The starting design is a 65-residue minibinder that lays two helices against a mostly helical surface of its target, a Gp36 family phage protein from Dysgonomonas sp.

Target sequence: MLVTVEELGKTSLYPELIKKITRDDQEAAELQILAAESLVKSYMSKYDLDAIFGTTESEPTFKGSDVNLIKKVVKIIASYYLVRLSNPNVNIELYRADYEDAIDWLKDLQAGSVNPSLPYRPDDPDTPEDESAGDVWWGSNVKRKQNFD

Starting design: NLRADVERLEARFERLQESVRELEEILRELRGSPQGEYFLEYLEDVRALRDAVRRWRDAARRAAQ

Predicted structure:
């Protein structure tokens, strides 16, 4: 897991509210974080997800600064998932709006409009030849029609 | 298309900026409470996303010249 329950509990979903929503079940809170991570992964198929998010057997291994942005996006989404489960006097529309903005950024990432410095998936034969330069990736797919000649 | 990317990222930035303004207003109401400390952390996460979108918009503008 890239994001822990403790890290999430430092957001607007303070620890006592998280306990109330999940009935003091840390595994229930972890399931919402895992759901958020799974959604984020679904936009990131070209990247090395095991290095970024870890596996059941290993911790995340990539330490680049753009991993922190991925963590923040996961936290925004997970906060919405938790608020959605509860019926407290919480402004769910605020969290929904931020959730939608996070999804829009993920769509831009998937489309290649944004190119965070993250490791690409290693053994994909469809990976662009220039897998060593994340910045170069920004132009390869977008310039496809411009590079016909 | 880099120009379409610039326009789309501009719109994304404007929505995030509006969200940050709304969160800042809510934080002012929560000042001095334990909830305010946690809410500040959330606001910082949304600010980070806004700042990242601004960075990518600026990079797209430079590439589109």

On binder helix 1, R8, R12 and R15 form salt bridges with an acidic strip of the target made of D101, D104 and D108. On helix 2, binder Y42 and L49 cover hydrophobic target side chains, while binder D45 pairs with target K72 and K75. All structures and effects on binding described here come from computational prediction, not measurement.

Trial 1 applies S19->R + L23->F + D45->S + A48->E to the binder. S19 hydrogen-bonds to target D98, L23 touches target L94, D45 bridges target K72 and K75, and A48 lies against that same K72. With these substitutions, the target is predicted to find the binder a far looser partner. No reliable pose emerges. Serine cannot keep the lysine salt bridges, a plausible cost, although no substitution is isolated.

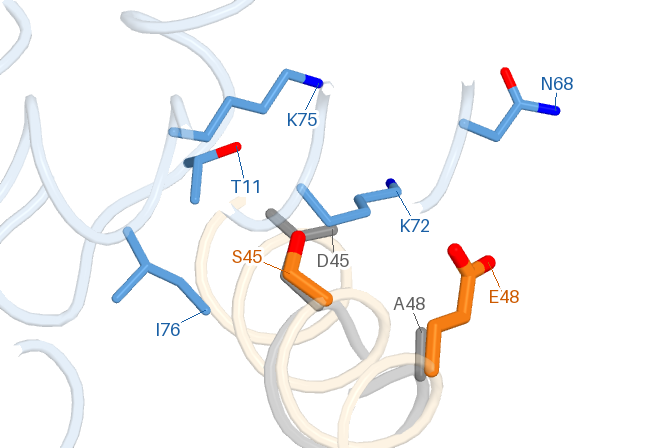
D45->S and A48->E near target K72, K75 and I76, with old side chains in gray, new ones in orange and target residues in blue. Throughout, dashed lines are the polar contacts of just the one model drawn; the text follows the consensus of the predictions, so the two can differ.

Trial 2 tests D5->E + L23->W + D45->Q + W56->R. Binder D5 hydrogen-bonds to target S113, L23 and D45 sit as before, and W56 rests on the target's V114 to P116 loop. Against the running best, the variant loses heavily on predicted affinity. Its placement is uncertain, and removing the charge at binder position 45 is again one possible cause.

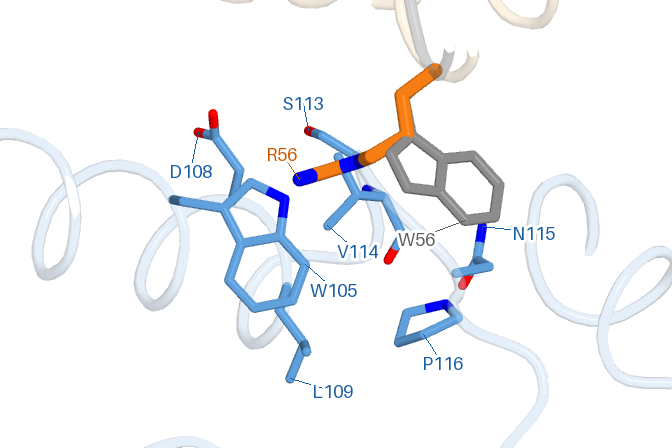
W56->R, overlaid on the earlier pose, near target W105, D108 and V114.

Trial 3 combines R8->Q + R15->N + L16->K + E41->R. The binder arginines pair with target D108, D101 and D104, L16 touches target D101, and E41 lies against target K10 and T11. This binder is predicted to engage the target far less tightly than the running best does. It finds no dependable pose, perhaps because neutral amides cannot replace the arginines' attraction to the acidic strip.

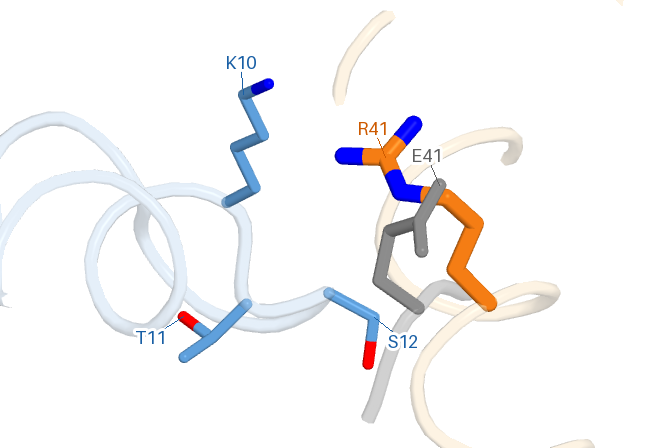
E41->R beside target K10, T11 and S12.

Trial 4 makes R8->D + R12->H. Binder R8 bridges target D108 and hydrogen-bonds to target S113, while R12 bridges target D104 and D108. With this pair, predicted binding weakens. Binder H12 touches target D101, D104 and W105 and hydrogen-bonds to the D101 backbone, but forms no salt bridge. Binder D8 brings a negative charge close to target D108, so repulsion probably adds to the cost of the missing ion pairs.

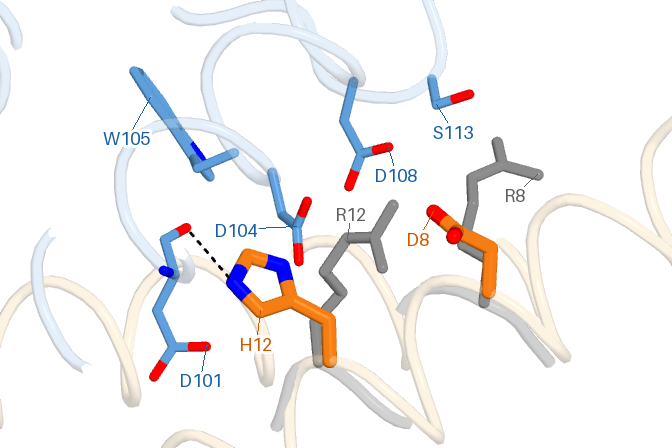
R12->H and R8->D with target D101, D104, W105 and D108.

Trial 5 introduces Y42->R + A52->L. Binder Y42 sits among target T11, S12, I76 and Y95 and hydrogen-bonds to target D98, while A52 meets target L69. The computed verdict is a large loss, with no settled binding mode. A flexible, charged arginine may suit this partly hydrophobic site poorly, or leucine may crowd the space that alanine fills.

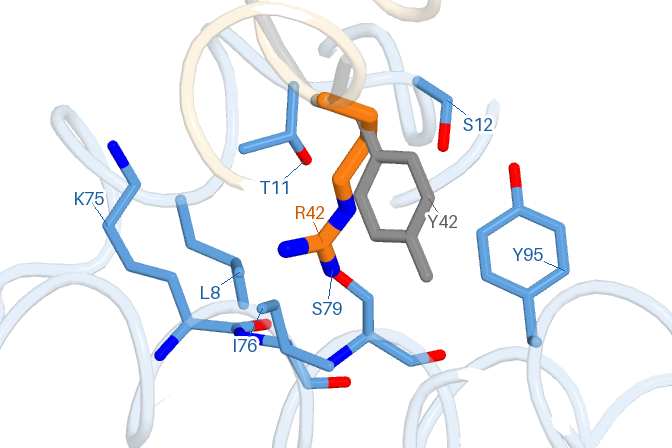
Y42->R, overlaid on the earlier pose, among target T11, S12, I76 and Y95.

Trial 6 pairs Y38->A + A52->M. Binder Y38 covers target G9, K10, Y14 and P15, and A52 faces target L69. The target is expected to find this variant a much looser partner. The model cannot place it with confidence. Position 52 is again enlarged, but the loss of the ring at 38 could also contribute.

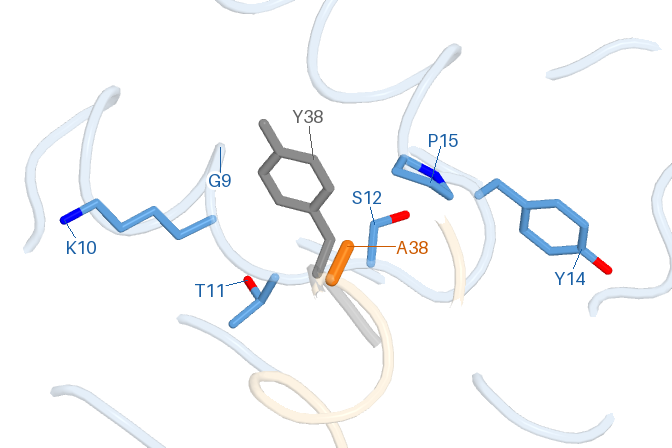
Y38->A beside target G9, K10, Y14 and P15.

Trial 7 applies S19->R + Y38->L + F39->Y + E41->D. Binder S19 bonds to target D98, Y38 covers the patch around target Y14, F39 touches target L94, and E41 meets target K10 and T11. The variant loses to the running best on predicted affinity. Binder R19 gains a salt bridge to target D98, and D41 keeps its neighbors. However, binder L38 reaches only target K10, Y39 turns to target L13, and Y42 leaves target I76. The rearranged packing may outweigh the new ion pair.

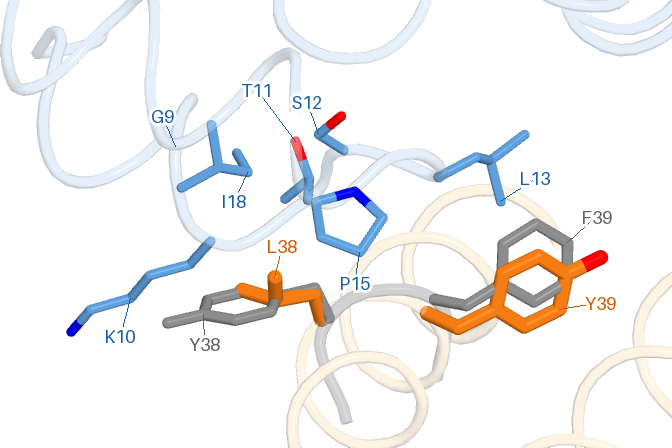
Y38->L and F39->Y near target K10, L13 and P15.

Trial 8 tests R12->Y + Y38->D + Y42->T + R55->A. Binder R12 pairs with target D104 and D108, the tyrosines contact the regions around target Y14 and Y95, and R55 pairs with target D66. The modelled variant engages the target much less tightly than the running best does. No convincing complex forms, plausibly because salt bridges and aromatic packing are removed together.

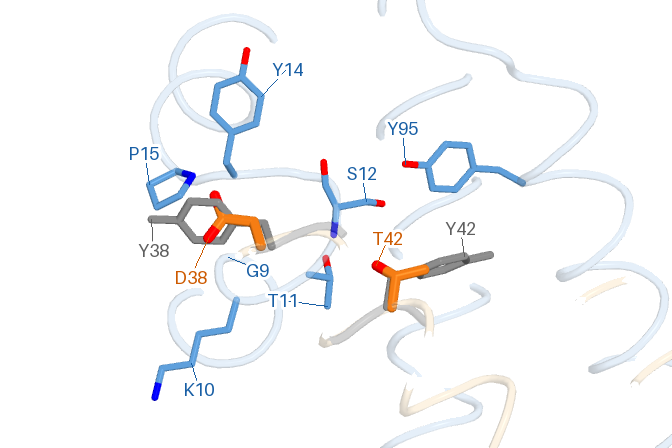
Y42->T and Y38->D, overlaid on the earlier pose, near target T11, Y14 and Y95.

Trial 9 makes Y38->F + Y42->H. Binder Y38 lies over target G9, K10, Y14 and P15, and Y42 spans from target T11 and S12 to I76, Y95 and D98. With these substitutions, predicted binding improves, and both are carried forward. Binder H42 retains target I76, Y95 and the D98 hydrogen bond, while F38 moves to target L17. Binder F39 now touches target Y95, and E22 touches target L94. The slightly smaller rings may let helix 2 seat better, though their separate contributions are unknown.

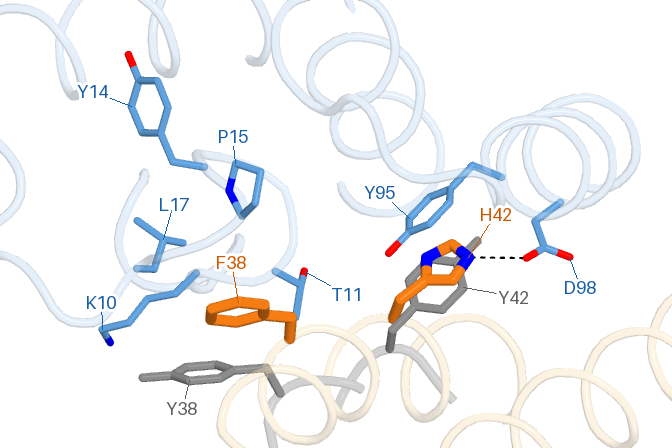
Y38->F and Y42->H with target Y14, L17, Y95 and D98.

Trial 10 applies E37->R + F39->E + D45->L + W56->Q to the new running best. Binder E37 grazes target T11, F39 meets target Y95, D45 bridges target K72 and K75, and W56 contacts target L69, W105 and the V114 loop. The prediction is a large loss, without a trustworthy pose. Removing the lysines' partner and putting a charge against target Y95 are both candidate causes.

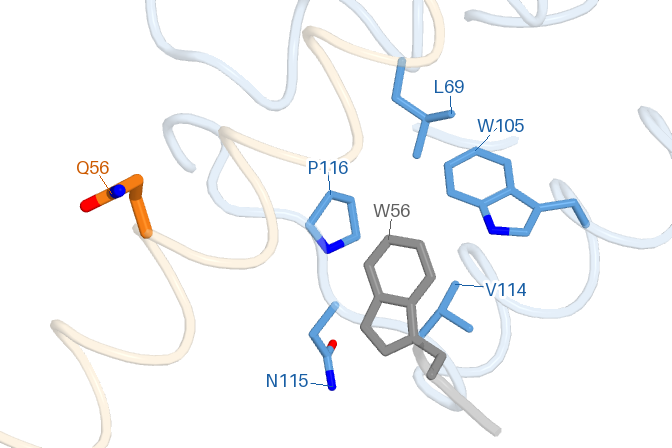
W56->Q, overlaid on the earlier pose, near target L69, W105 and V114.

Trial 11 combines R8->K + R15->D. Binder R8 engages target D108 and S113, and R15 bridges target D101 and D104. So modified, the binder is predicted to be a far looser partner for the target. The pose shifts, and binder K8 keeps only the hydrogen bond to target S113. Binder D15 sits close to target D101, and R12 loses its bridge to target D104. Like charges probably help push helix 1 out of position.

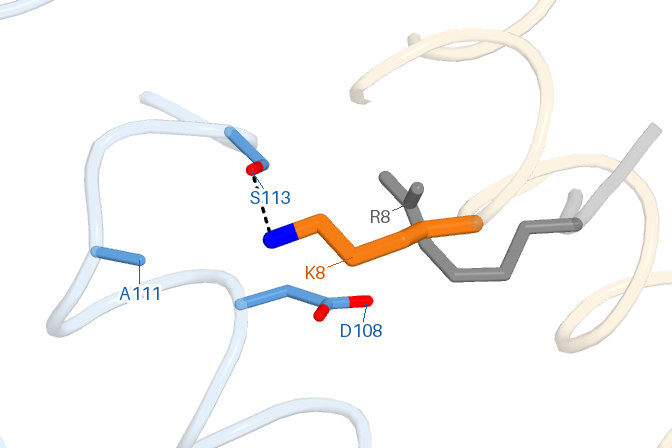
R8->K near target D108, A111 and S113.

Trial 12 tests R8->N + E37->L. Binder R8 pairs with target D108 and bonds to S113, whereas E37 only brushes target T11. Against the running best, the variant falls far behind on computed affinity, and its position on the target is unresolved. Because position 37 makes so little contact, the missing arginine is the likelier cause.

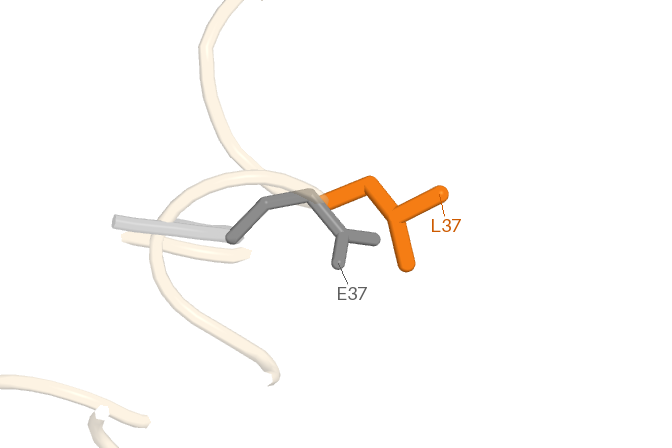
E37->L, overlaid on the earlier pose, with no target residue close enough to be drawn.

Trial 13 introduces G36->A + E37->A + E44->D + W56->Q. Binder G36 and E44 have no persistent target contact, E37 skims target T11, and W56 touches target L69, W105 and the V114 loop. This binder is predicted to engage the target more tightly than the running best does, and all four substitutions are carried forward. Binder Q56 hydrogen-bonds to target D108 and still touches V114, although R8 loses its bond to target S113 and R12 its bridge to target D104. The other new residues make no steady contact. Glutamine may suit this polar edge, and the alanines may stabilize helix 2. W56->Q also appears in trial 10, so it does not guarantee a gain.

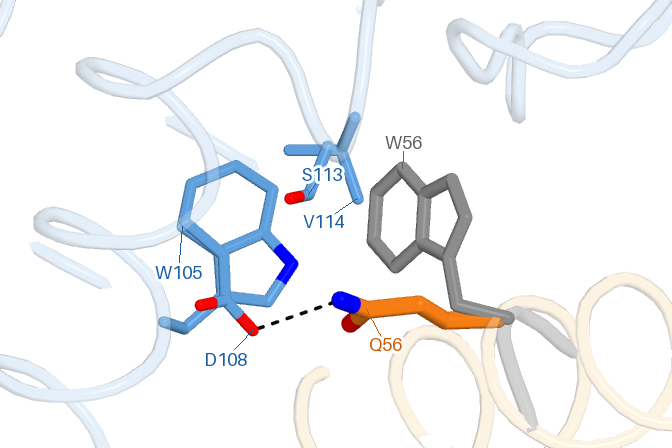
W56->Q, with the old binder overlaid on the new pose, near target W105, D108 and V114.

Trial 14 makes Q35->M + F38->N. In the current running best, binder Q35 touches target E16, and F38 lies against target S12, V83 and Y95. With this pair, predicted binding holds about steady, and the running best is retained. Binder N38 contacts target Y14, which M35 only grazes. The tie suggests that a ring at 38 is not essential in this setting.

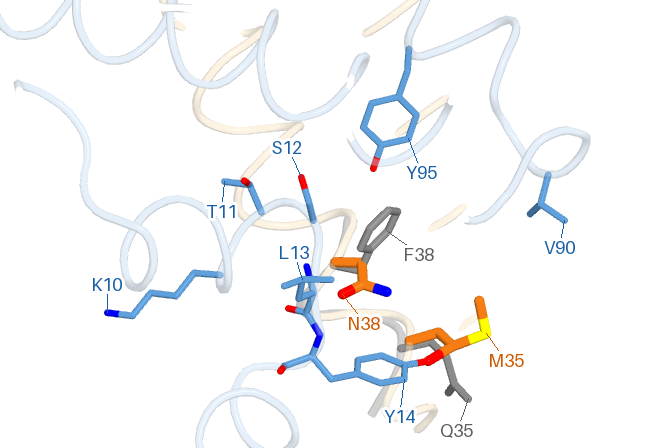
F38->N and Q35->M near target S12, Y14, V90 and Y95.

Trial 15 applies L23->M + I26->M + Q35->M + Q65->R. Binder L23 touches target L94, I26 just reaches it, Q35 meets target E16, and Q65 has no steady contact. The computed verdict is a loss. Binder M23 and M26 both contact target L94, M35 brushes target N89 and V90, and R65 stays free. Binder D5 and R8 even regain hydrogen bonds to target S113, so the contacts do not explain the result.

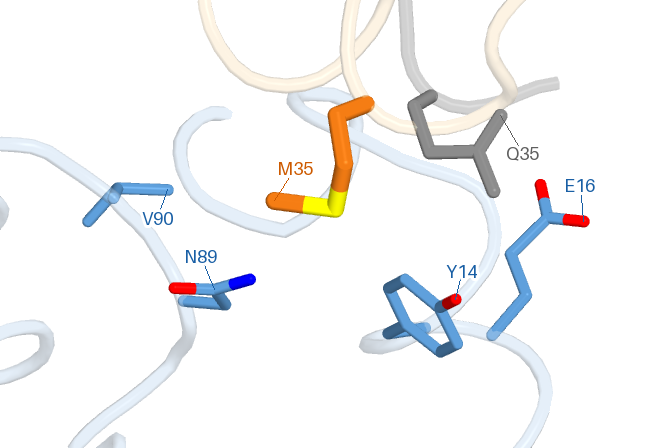
Q35->M near target Y14, E16, N89 and V90.

Trial 16 tests R12->E + L16->I + S19->L + A37->T. Binder R12 bridges target D108, L16 touches target D101, S19 bonds to target D98, and A37 has no lasting contact. The target is predicted to find this variant a much looser partner, and no well-defined pose results. Glutamate would face the acidic strip and leucine cannot keep serine's hydrogen bond, so either may contribute.

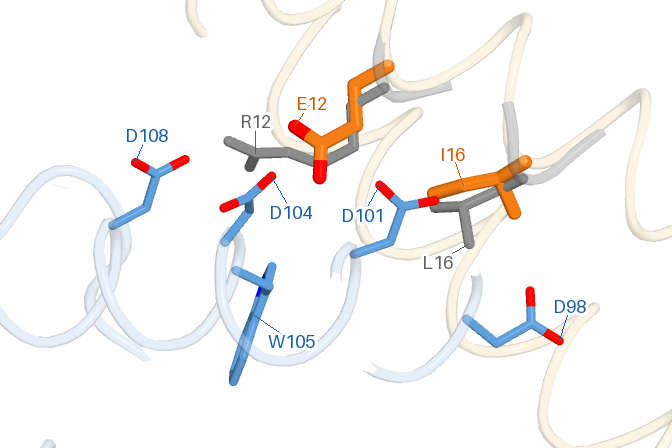
R12->E and L16->I, overlaid on the earlier pose, near target D101, D104 and D108.

Trial 17 pairs L16->F + E22->V. Binder L16 rests against target D101, and E22 against target L94. The variant loses to the running best on modelled affinity. Both new residues keep those partners, while binder L49 gains target V73 and F38 leaves target S12. These small shifts offer no clear explanation, though valine's poor helix propensity could matter.

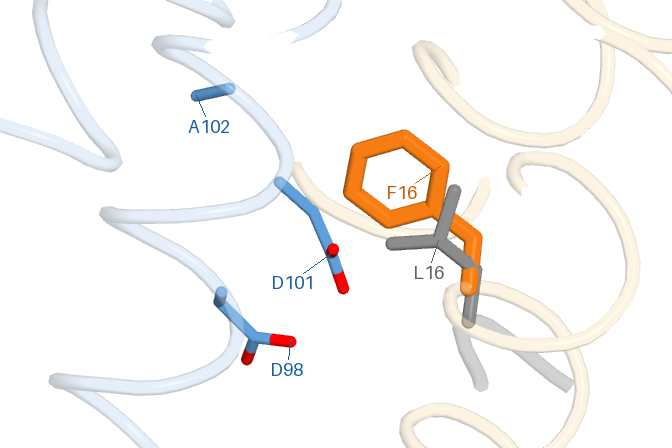
L16->F beside target D98, D101 and A102.

Trial 18 combines S33->E + Q35->T + A48->L + A59->E. Binder Q35 touches target E16 and A48 touches target K72, while S33 and A59 lack stable contacts. The variant is expected to engage the target about as tightly as the running best does, and it is not carried forward. Binder L48 extends to target N68 and L69 as well as K72, but the other new residues have no steady partner. Position 48 appears to have room for a larger side chain, with no net benefit in this combination.

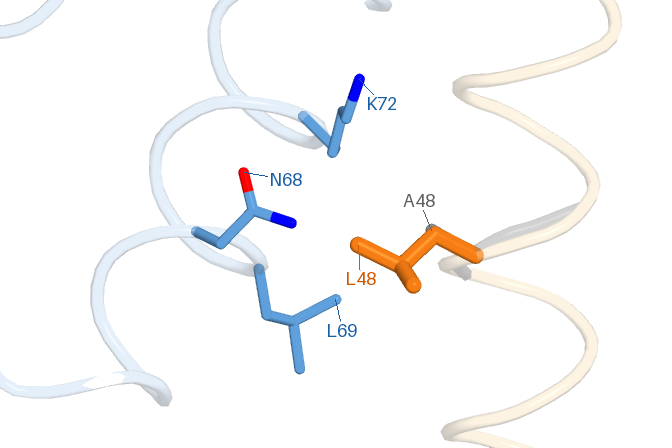
A48->L against target N68, L69 and K72.

Trial 19 makes L2->Y + Q35->Y + V46->H + Q56->E. Binder L2 has no steady contact, Q35 meets target E16, V46 lies against target I76 and D98, and Q56 bonds to target D108. With these substitutions, predicted binding weakens sharply, and no credible pose remains. Histidine may crowd the site that valine fills, and glutamate would put a like charge beside target D108.

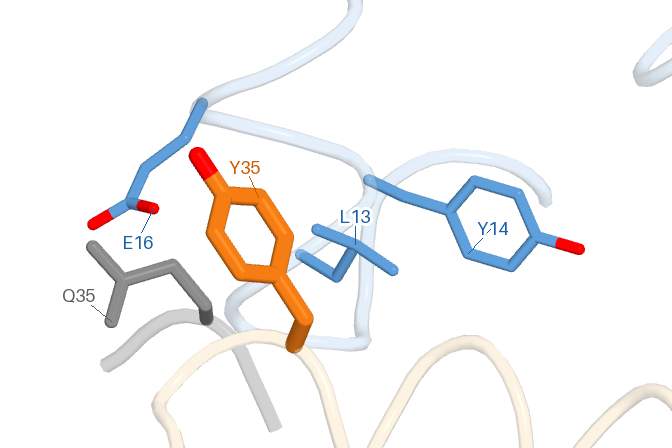
Q35->Y near target L13, Y14 and E16.

The best design overall comes from trial 13 and carries G36->A + E37->A + Y38->F + Y42->H + E44->D + W56->Q. Its modelled interface is confident, and it is predicted to bind far better than the starting design.

Final design: NLRADVERLEARFERLQESVRELEEILRELRGSPQAAFFLEHLDDVRALRDAVRRQRDAARRAAQ

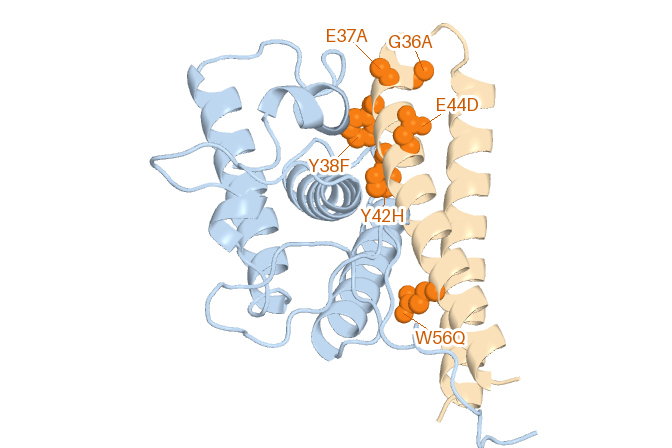
The final complex, with the target in pale blue, the binder in pale orange and side chains that differ from the start as orange spheres.

The predictions favor a binder that matches the target's charges on both sides of a hydrophobic center. Arginines at binder positions 8, 12 and 15 suit target D101, D104 and D108, and aspartate at 45 suits target K72 and K75, with binder E41 also pairing with K75. Every variant that replaces one of those arginines or D45 fares worse, although always alongside other substitutions.

In the center, the favored design places histidine at binder position 42, against target I76 and Y95 and bonded to D98, which binder S19 also bonds. Binder L23, F39, V46 and L49 supply nonpolar contact with target L94, Y95, I76 and W105. Phenylalanine at 38 and glutamine at 56 each belong to a predicted improvement, while positions 35, 38 and 48 tolerate some variation. The predictions argue against acidic residues facing the acidic strip and, more tentatively, against larger side chains at binder positions 46 and 52. Added contacts alone do not reliably improve predicted binding.